# Mutating a minibinder against an archaeal acetyltransferase

The target was 2,3,4,5-tetrahydropyridine-2,6-dicarboxylate N-acetyltransferase from Methanosarcina mazei.

Target sequence: MKNYIPFLKSIGVKITGTPRYINYDVKFDSTYNYSLIELNDNCVITGSTIILTHDYSIFHASIGCNKISKNDPEFRRVGKVVIGENAFIGANCILLPNTVIGKNAIVGAGSVVTKDVPENTIVAGNPARIIKTIQEYVDETGIVND

Starting binder: GNLSAFQIGAYKFLLKVVKENGYEFSEEEFEKFVEETKSMENDELFLAIEDEFDELEERKKRQ

Computed backbone of the complex, before any changes:
């Protein structure tokens, strides 16, 4: 486990501070440009989550709208994915290109994140929507600082 | 054949760590490791590399 973060750095993932835990089966769909992925201090990405930085569907949409021919050179939308400080990504999530997961945000398991997640929020669903703040969550569980 | 970007990065990382720690790891051993692991999925490959580091560290401690 201690070698996985250094390995991710070595292949080009942008890492600030020390991610707390990145499951080995997380798929970084950056093919040839891992620098499109940024992981920040104390973040967690749990199992079977997929991070997408490329979107080929725009090519097919452009054909369908008669903007290009199917025989024209391919193109893709490319977008960064940023996992903020102390953010927690639940299992089996899909993060789309051009998404920033804010500081302290929690993404519920099985979510599809299609746009930025504000800091200090919990989101869930497909597409992911804000459920509550992290403060509300903590208050509901009875965890208090005397 | 053609290795993926992940595989190339992983094998380079293996050799980097071998060098940094002064492990004995011959070209013959490396070629065998690549042959045994080239069909693995990415998570399996990284686990195999970590197992190799553990084995090399144990070998070094016994010398």
């Amino acid at each position: 486990m201690k070698n996985y973060i250094p390995f991710l750095k070595s292949i080009g993932v942008k890492i600030t501070g020390t991610p707390r835990y990145i499951n080995y089966d997380v798929k970084f769909d950056s093919t040839y440009n891992y620098s499109l992925i940024e992981l920040n201090d104390n973040c967690v990405i749990t199992g079977s989550t997929i991070i997408l930085t490329h979107d080929y569907s725009i090519f097919h949409a452009s054909i369908g709208c008669n903007k290009i021919s199917k025989n024209d050179p391919e193109f893709r939308r490319v977008g960064k994915v940023v996992i903020g400080e102390n953010a927690f990504i639940g299992a089996n999530c899909i993060l789309l290109p051009n998404t920033v997961i804010g500081k302290n945000a929690i993404v519920g398991a099985g979510s599809v994140v299609t746009k930025d997640v504000p800091e200090n929020t919990i989101v869930a669903g497909n597409p992911a929507r804000i459920i509550k703040t992290i403060q509300e969550y903590v208050d509901e569980t009875g965890i208090v600082n005397d | 054949g053609n290795l993926s970007a992940f595989q190339i990065g992983a094998y380079k990382f293996l050799l980097k760590v071998v060098k940094e720690n002064g492990y004995e790891f011959s070209e013959e051993e490396f070629e065998k490791f690549v042959e045994e692991t080239k069909s693995m999925e990415n998570d399996e490959l990284f686990l195999a590399i970590e197992d190799e580091f553990d084995e090399l560290e144990e070998r070094k401690k016994r010398q």

All structures and binding outcomes described here were computed predictions, not measurements.

## Candidate 1

F6N and A10V changed two residues of binder helix 1 that rested against target Phe7. In the starting design, the pair seemed unfavorable to predicted binding. No reliable pose emerged. Lost aromatic packing or crowding by valine could have been responsible.

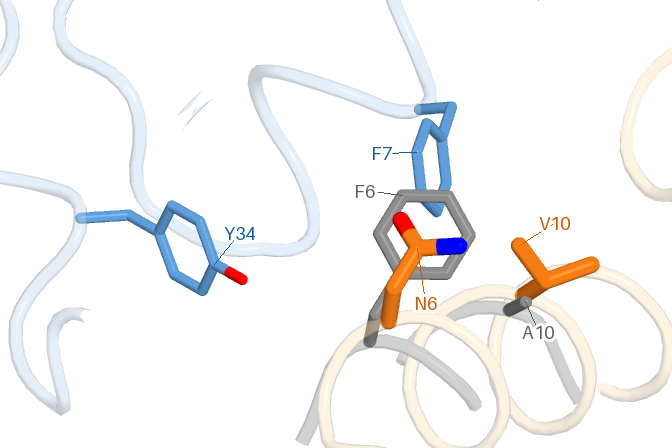
F6N and A10V near target Phe7 and Tyr34, with old side chains gray, new ones orange and target residues blue. Dashes in these pictures mark polar contacts in a single prediction; the discussion ignores those that don't recur across predictions.

## Candidate 2

D43N neutralized a helix 3 aspartate lying against target Tyr24 and Asp25. It was predicted to come out about level with the current lead and was not kept. Asparagine touched the same residues, suggesting that the charge mattered little in this pose.

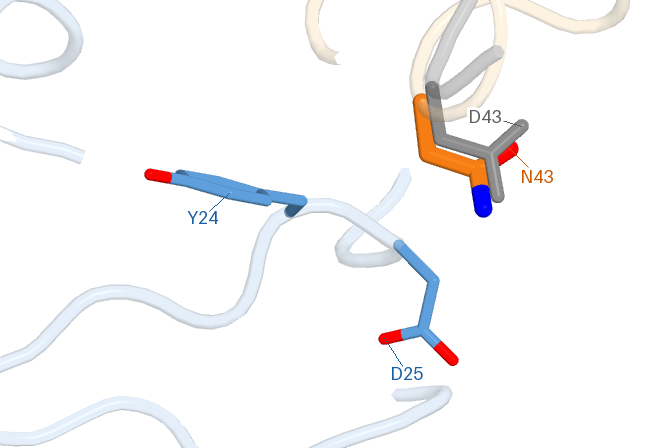
D43N beside target Tyr24 and Asp25.

## Candidate 3

F13D replaced a helix 1 ring touching target Asn3, Pro6 and Phe7, while D43R reversed the charge beside target Tyr24 and Asp25. Under these mutations, predicted binding was far worse. The binder's placement became uncertain. Putting a carboxylate against nonpolar rings was a plausible cost, though arginine may have contributed.

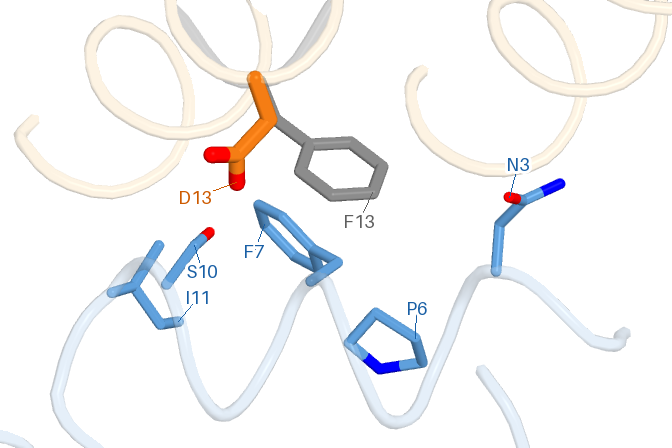
F13D laid onto the earlier pose, near target Asn3, Pro6 and Phe7.

## Candidate 4

F6I altered a contact with target Phe7, and F46A removed a helix 3 ring touching target Asn3, Tyr4, Phe7 and Tyr24. In the model, they rendered the binder far less sticky. No dependable pose remained. Alanine probably left a gap among the target's aromatic residues, but its effect was not isolated.

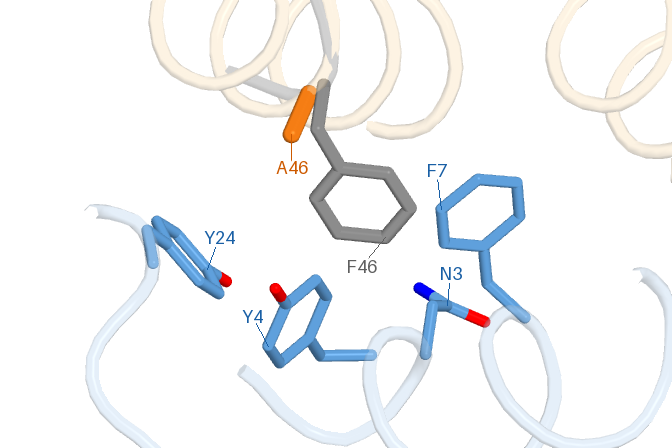
F46A laid onto the earlier pose, among target Asn3, Tyr4, Phe7 and Tyr24.

## Candidate 5

D43V changed the neighbor of target Tyr24 and Asp25, and E50Q neutralized a helix 3 glutamate hydrogen-bonded to target Asn3 and the Met1 backbone. This variant was a weaker predicted binder than the current lead. Its contacts were unresolved, so weakened polar interactions were only a possible explanation.

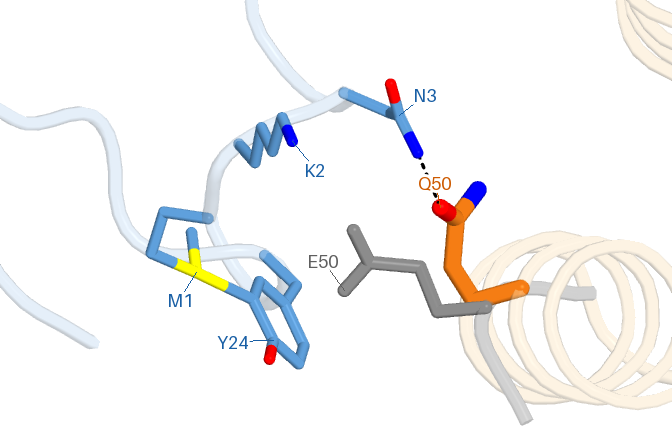
E50Q near target Met1, Lys2, Asn3 and Tyr24.

## Candidate 6

D43E and L47E placed glutamates at two helix 3 positions touching target Tyr24, the first also touching Asp25. Against the current lead, they roughly tied on predicted binding and were set aside. Those contacts persisted, although binder Glu43 sat near the like charge of target Asp25. Glutamate's methylene groups may have supplied enough packing.

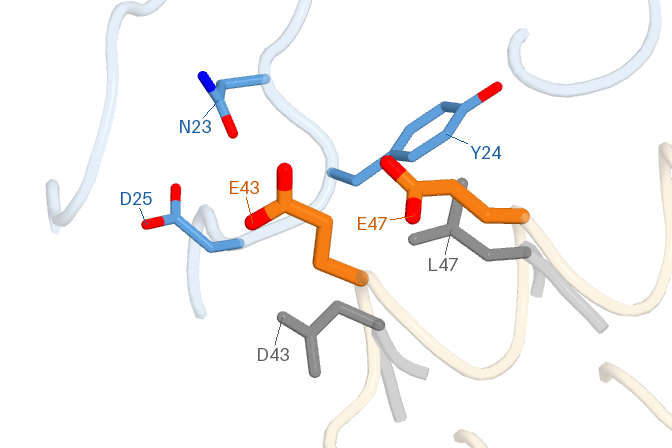
D43E and L47E beside target Asn23, Tyr24 and Asp25.

## Candidate 7

In helix 3, L47F enlarged the residue against target Tyr24, and F53L shrank the one against target Asn3. Placed in the current lead, they appeared unfavorable to computed binding. With no trustworthy pose, the contacts offered no explanation.

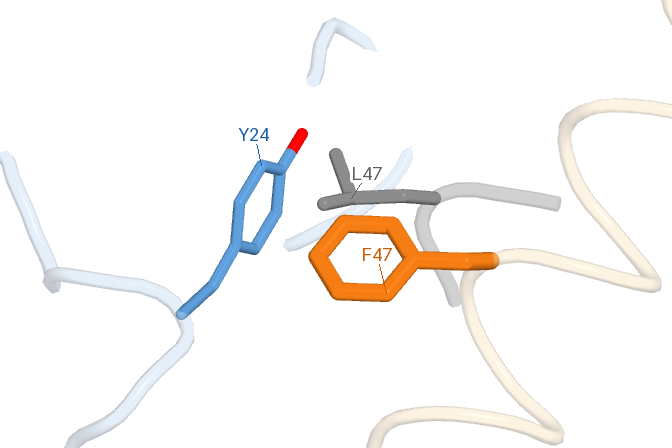
L47F beside target Tyr24.

## Candidate 8

F13I alone replaced the ring that met target Asn3, Pro6 and Phe7. It was predicted to finish far behind the current lead. The binder could not be placed reliably. Since isoleucine is also hydrophobic, the position probably needed a flat aromatic face, which suits packing against proline and phenylalanine.

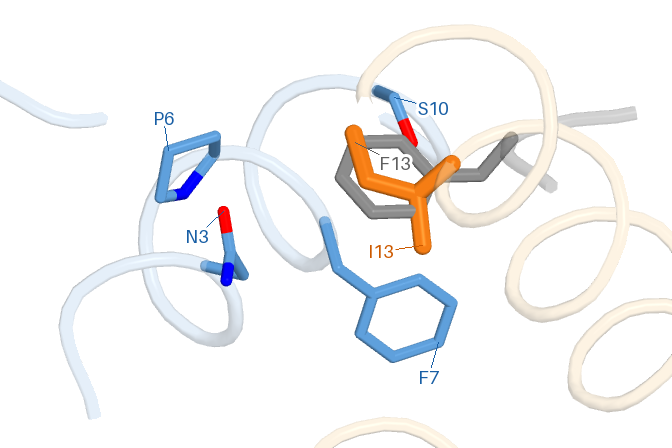
F13I near target Asn3, Pro6, Phe7 and Ser10.

## Candidate 9

F46D replaced the ring among target Asn3, Tyr4, Phe7 and Tyr24, while E50V replaced the hydrogen-bond partner of target Met1 and Asn3. With both, modelled binding was much worse. The pose was uncertain, but burying a charge and losing hydrogen bonds could each have hurt.

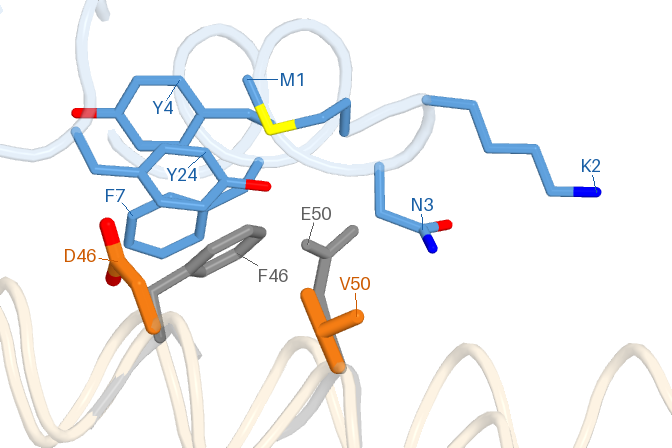
F46D and E50V laid onto the earlier pose, near target Met1, Asn3, Tyr4, Phe7 and Tyr24.

## Candidate 10

F46Q put a neutral amide where the ring had met target Asn3, Tyr4, Phe7 and Tyr24. In the prediction, it left the binder far less sticky. No convincing pose was found. This single mutation suggested that the target's aromatic cluster needed a large nonpolar partner.

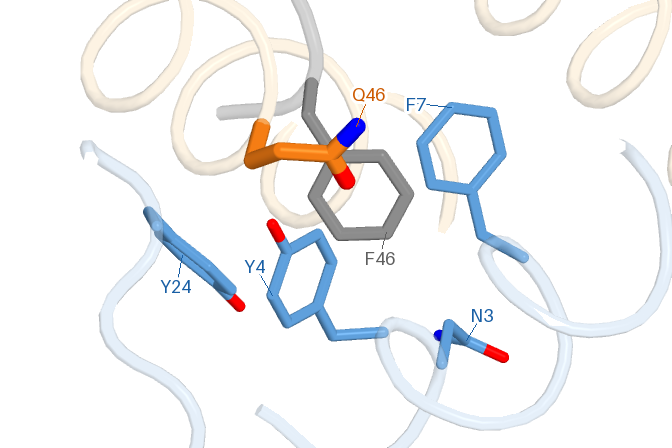
F46Q among target Asn3, Tyr4, Phe7 and Tyr24.

## Candidate 11

N42M changed a helix 3 residue that had no consistent contact with the target. The variant was a far stronger predicted binder and became the current lead.

Methionine reached target Phe7, Ile11, Phe28 and Tyr34, probably covering a hydrophobic patch that short, polar asparagine could not use. The pose also shifted. Binder Phe6 moved from target Phe7 to Ile11, and the backbone of binder Gly9 hydrogen-bonded to target Ser10. Binder Asp43 left target Tyr24 and formed a salt bridge with Lys27.

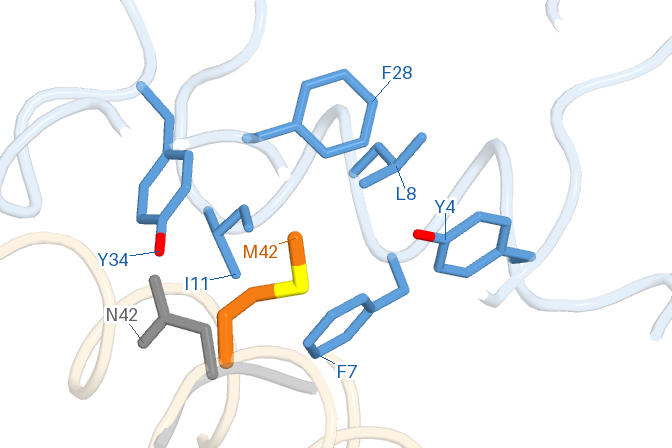
N42M near target Phe7, Ile11, Phe28 and Tyr34, with the earlier binder laid onto the variant's pose.

## Candidate 12

F6P replaced a ring now touching target Ile11, Tyr32 and Tyr34, and D43N removed the charge paired with target Lys27. The pair won on predicted binding and was carried forward.

Proline kept those neighbors, and its location early in helix 1 probably spared it a large backbone penalty. Binder Asn43 hydrogen-bonded to target Tyr4 and the backbones of Tyr24 and Val26, while binder Met42 lost contact with target Phe7 and Phe28. The new bonds plausibly helped, but this candidate did not separate the mutations.

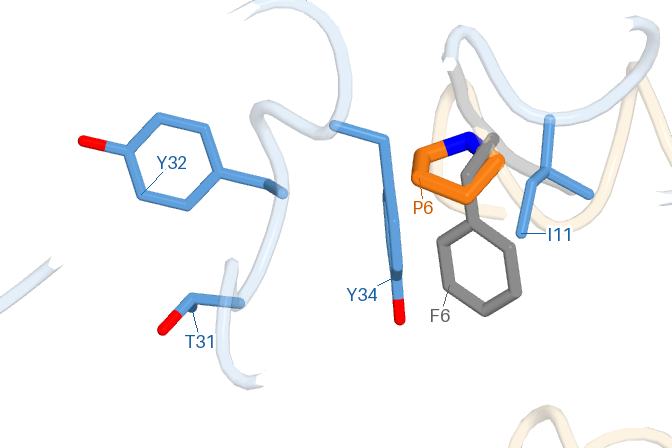
F6P beside target Ile11, Thr31, Tyr32 and Tyr34.

## Candidate 13

F13Y added a hydroxyl to the ring against target Asn3, Pro6, Phe7 and Ser10, and E41D shortened a loop residue lacking stable target contacts. Together they seemed favorable to predicted binding, and both entered the current lead.

Tyrosine kept all those neighbors except Asn3, and binder Asp41 only grazed target Lys27. Binder Met42 regained target Phe7, binder Phe46 and Glu50 reached target Lys2, and binder Gly9 lost its hydrogen bond. The gain may have reflected this repacking, with neither mutation clearly responsible.

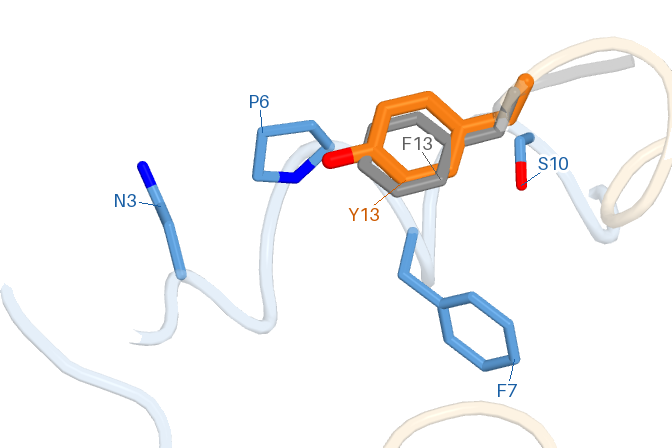
F13Y near target Asn3, Pro6, Phe7 and Ser10.

## Candidate 14

N43D restored aspartate where asparagine bonded to target Tyr4 and the Tyr24 and Val26 backbones. It came out far behind the current lead in predicted binding. The salt bridge to target Lys27 returned in place of those bonds. Asparagine can donate hydrogen bonds and charged aspartate cannot, which probably explained the loss. The tie in candidate 2 suggested that this advantage depended on the shifted pose or the other mutations.

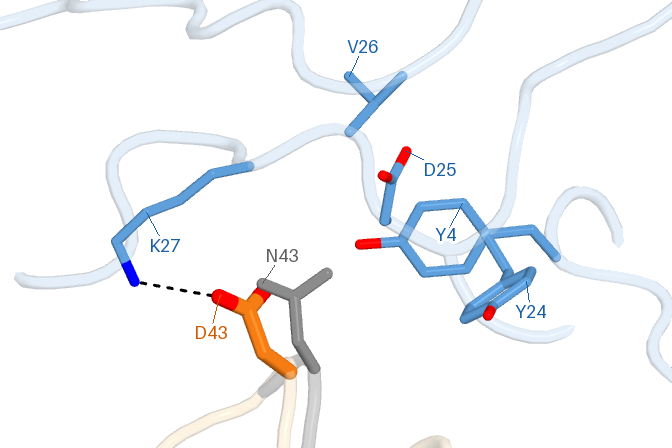
N43D among target Tyr4, Tyr24, Val26 and Lys27.

## Candidate 15

Y13F removed the hydroxyl from the ring against target Pro6, Phe7 and Ser10, and F46M replaced the ring touching target Lys2, Asn3, Tyr4, Phe7 and Tyr24. Under this pair, computed binding was far worse.

Binder Met46 lost target Lys2 and Asn3. Binder Met42, Asn43 and Glu50 lost their links to target Phe7, Tyr4 and Lys2, respectively. New contacts from binder Phe13, Glu50 and Phe53, mainly with target Asn3, evidently did not compensate. Flexible methionine may have substituted poorly for a rigid ring, although Y13F could have shared the blame.

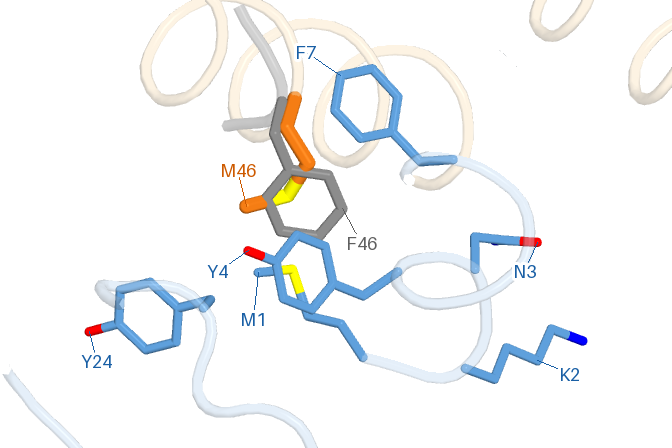
F46M near target Lys2, Asn3, Tyr4, Phe7 and Tyr24.

## Candidate 16

F46V shrank that same ring against target Lys2, Asn3, Tyr4, Phe7 and Tyr24, while D51E lengthened a helix 3 residue without regular target contact. Against the current lead, they lost heavily on predicted binding. Valine reached only target Tyr4 and Phe7, and binder Asn43 lost its bond to Tyr4. Binder Glu51 still made no lasting contact, leaving valine's short reach the likelier cause.

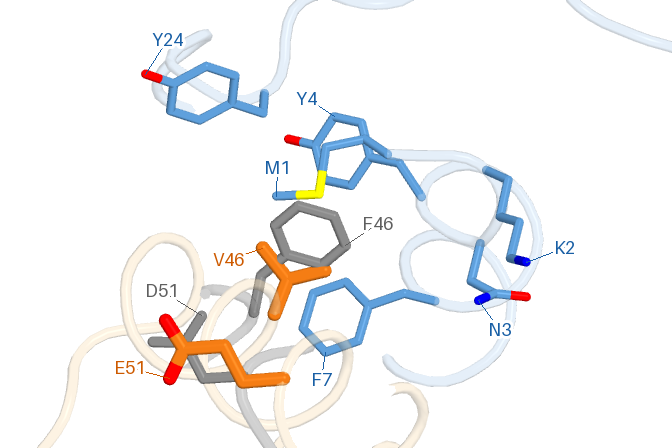
F46V and D51E with target Lys2, Asn3, Tyr4, Phe7 and Tyr24.

## What the target wanted

Candidate 13 was the best design, with predicted binding far better than at the start. It carried F6P, F13Y, E41D, N42M and D43N.

Final binder: GNLSAPQIGAYKYLLKVVKENGYEFSEEEFEKFVEETKSMDMNELFLAIEDEFDELEERKKRQ

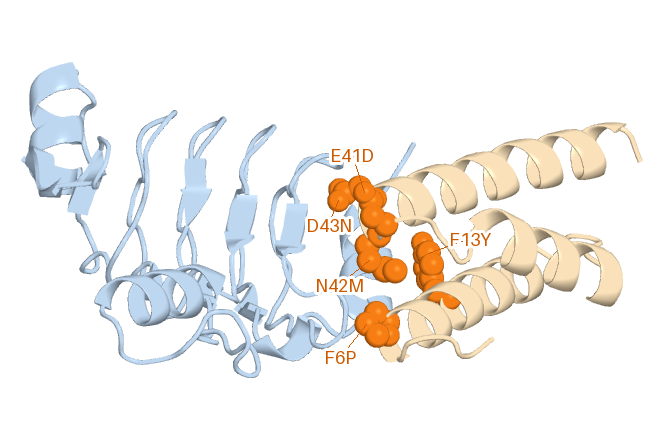
The final complex, with the target pale blue, the binder pale orange and the mutated side chains as orange spheres.

The predictions favored hydrophobic coverage around target Phe7. On the binder, that meant phenylalanine at 46, an aromatic ring at 13, and methionine at 42 extending to target Ile11 and Tyr34. Binder Ala10, Leu45 and Ile49 completed the packing on Phe7, and Pro6 fitted against target Ile11, Tyr32 and Tyr34. In the final pose, position 43 favored a neutral amide bonding to target Tyr4 and nearby backbone.

The predictions argued against aspartate at 43 in that pose, even with its salt bridge, and against giving up either key ring: every candidate with a nonaromatic residue at binder position 13 or 46 fared far worse.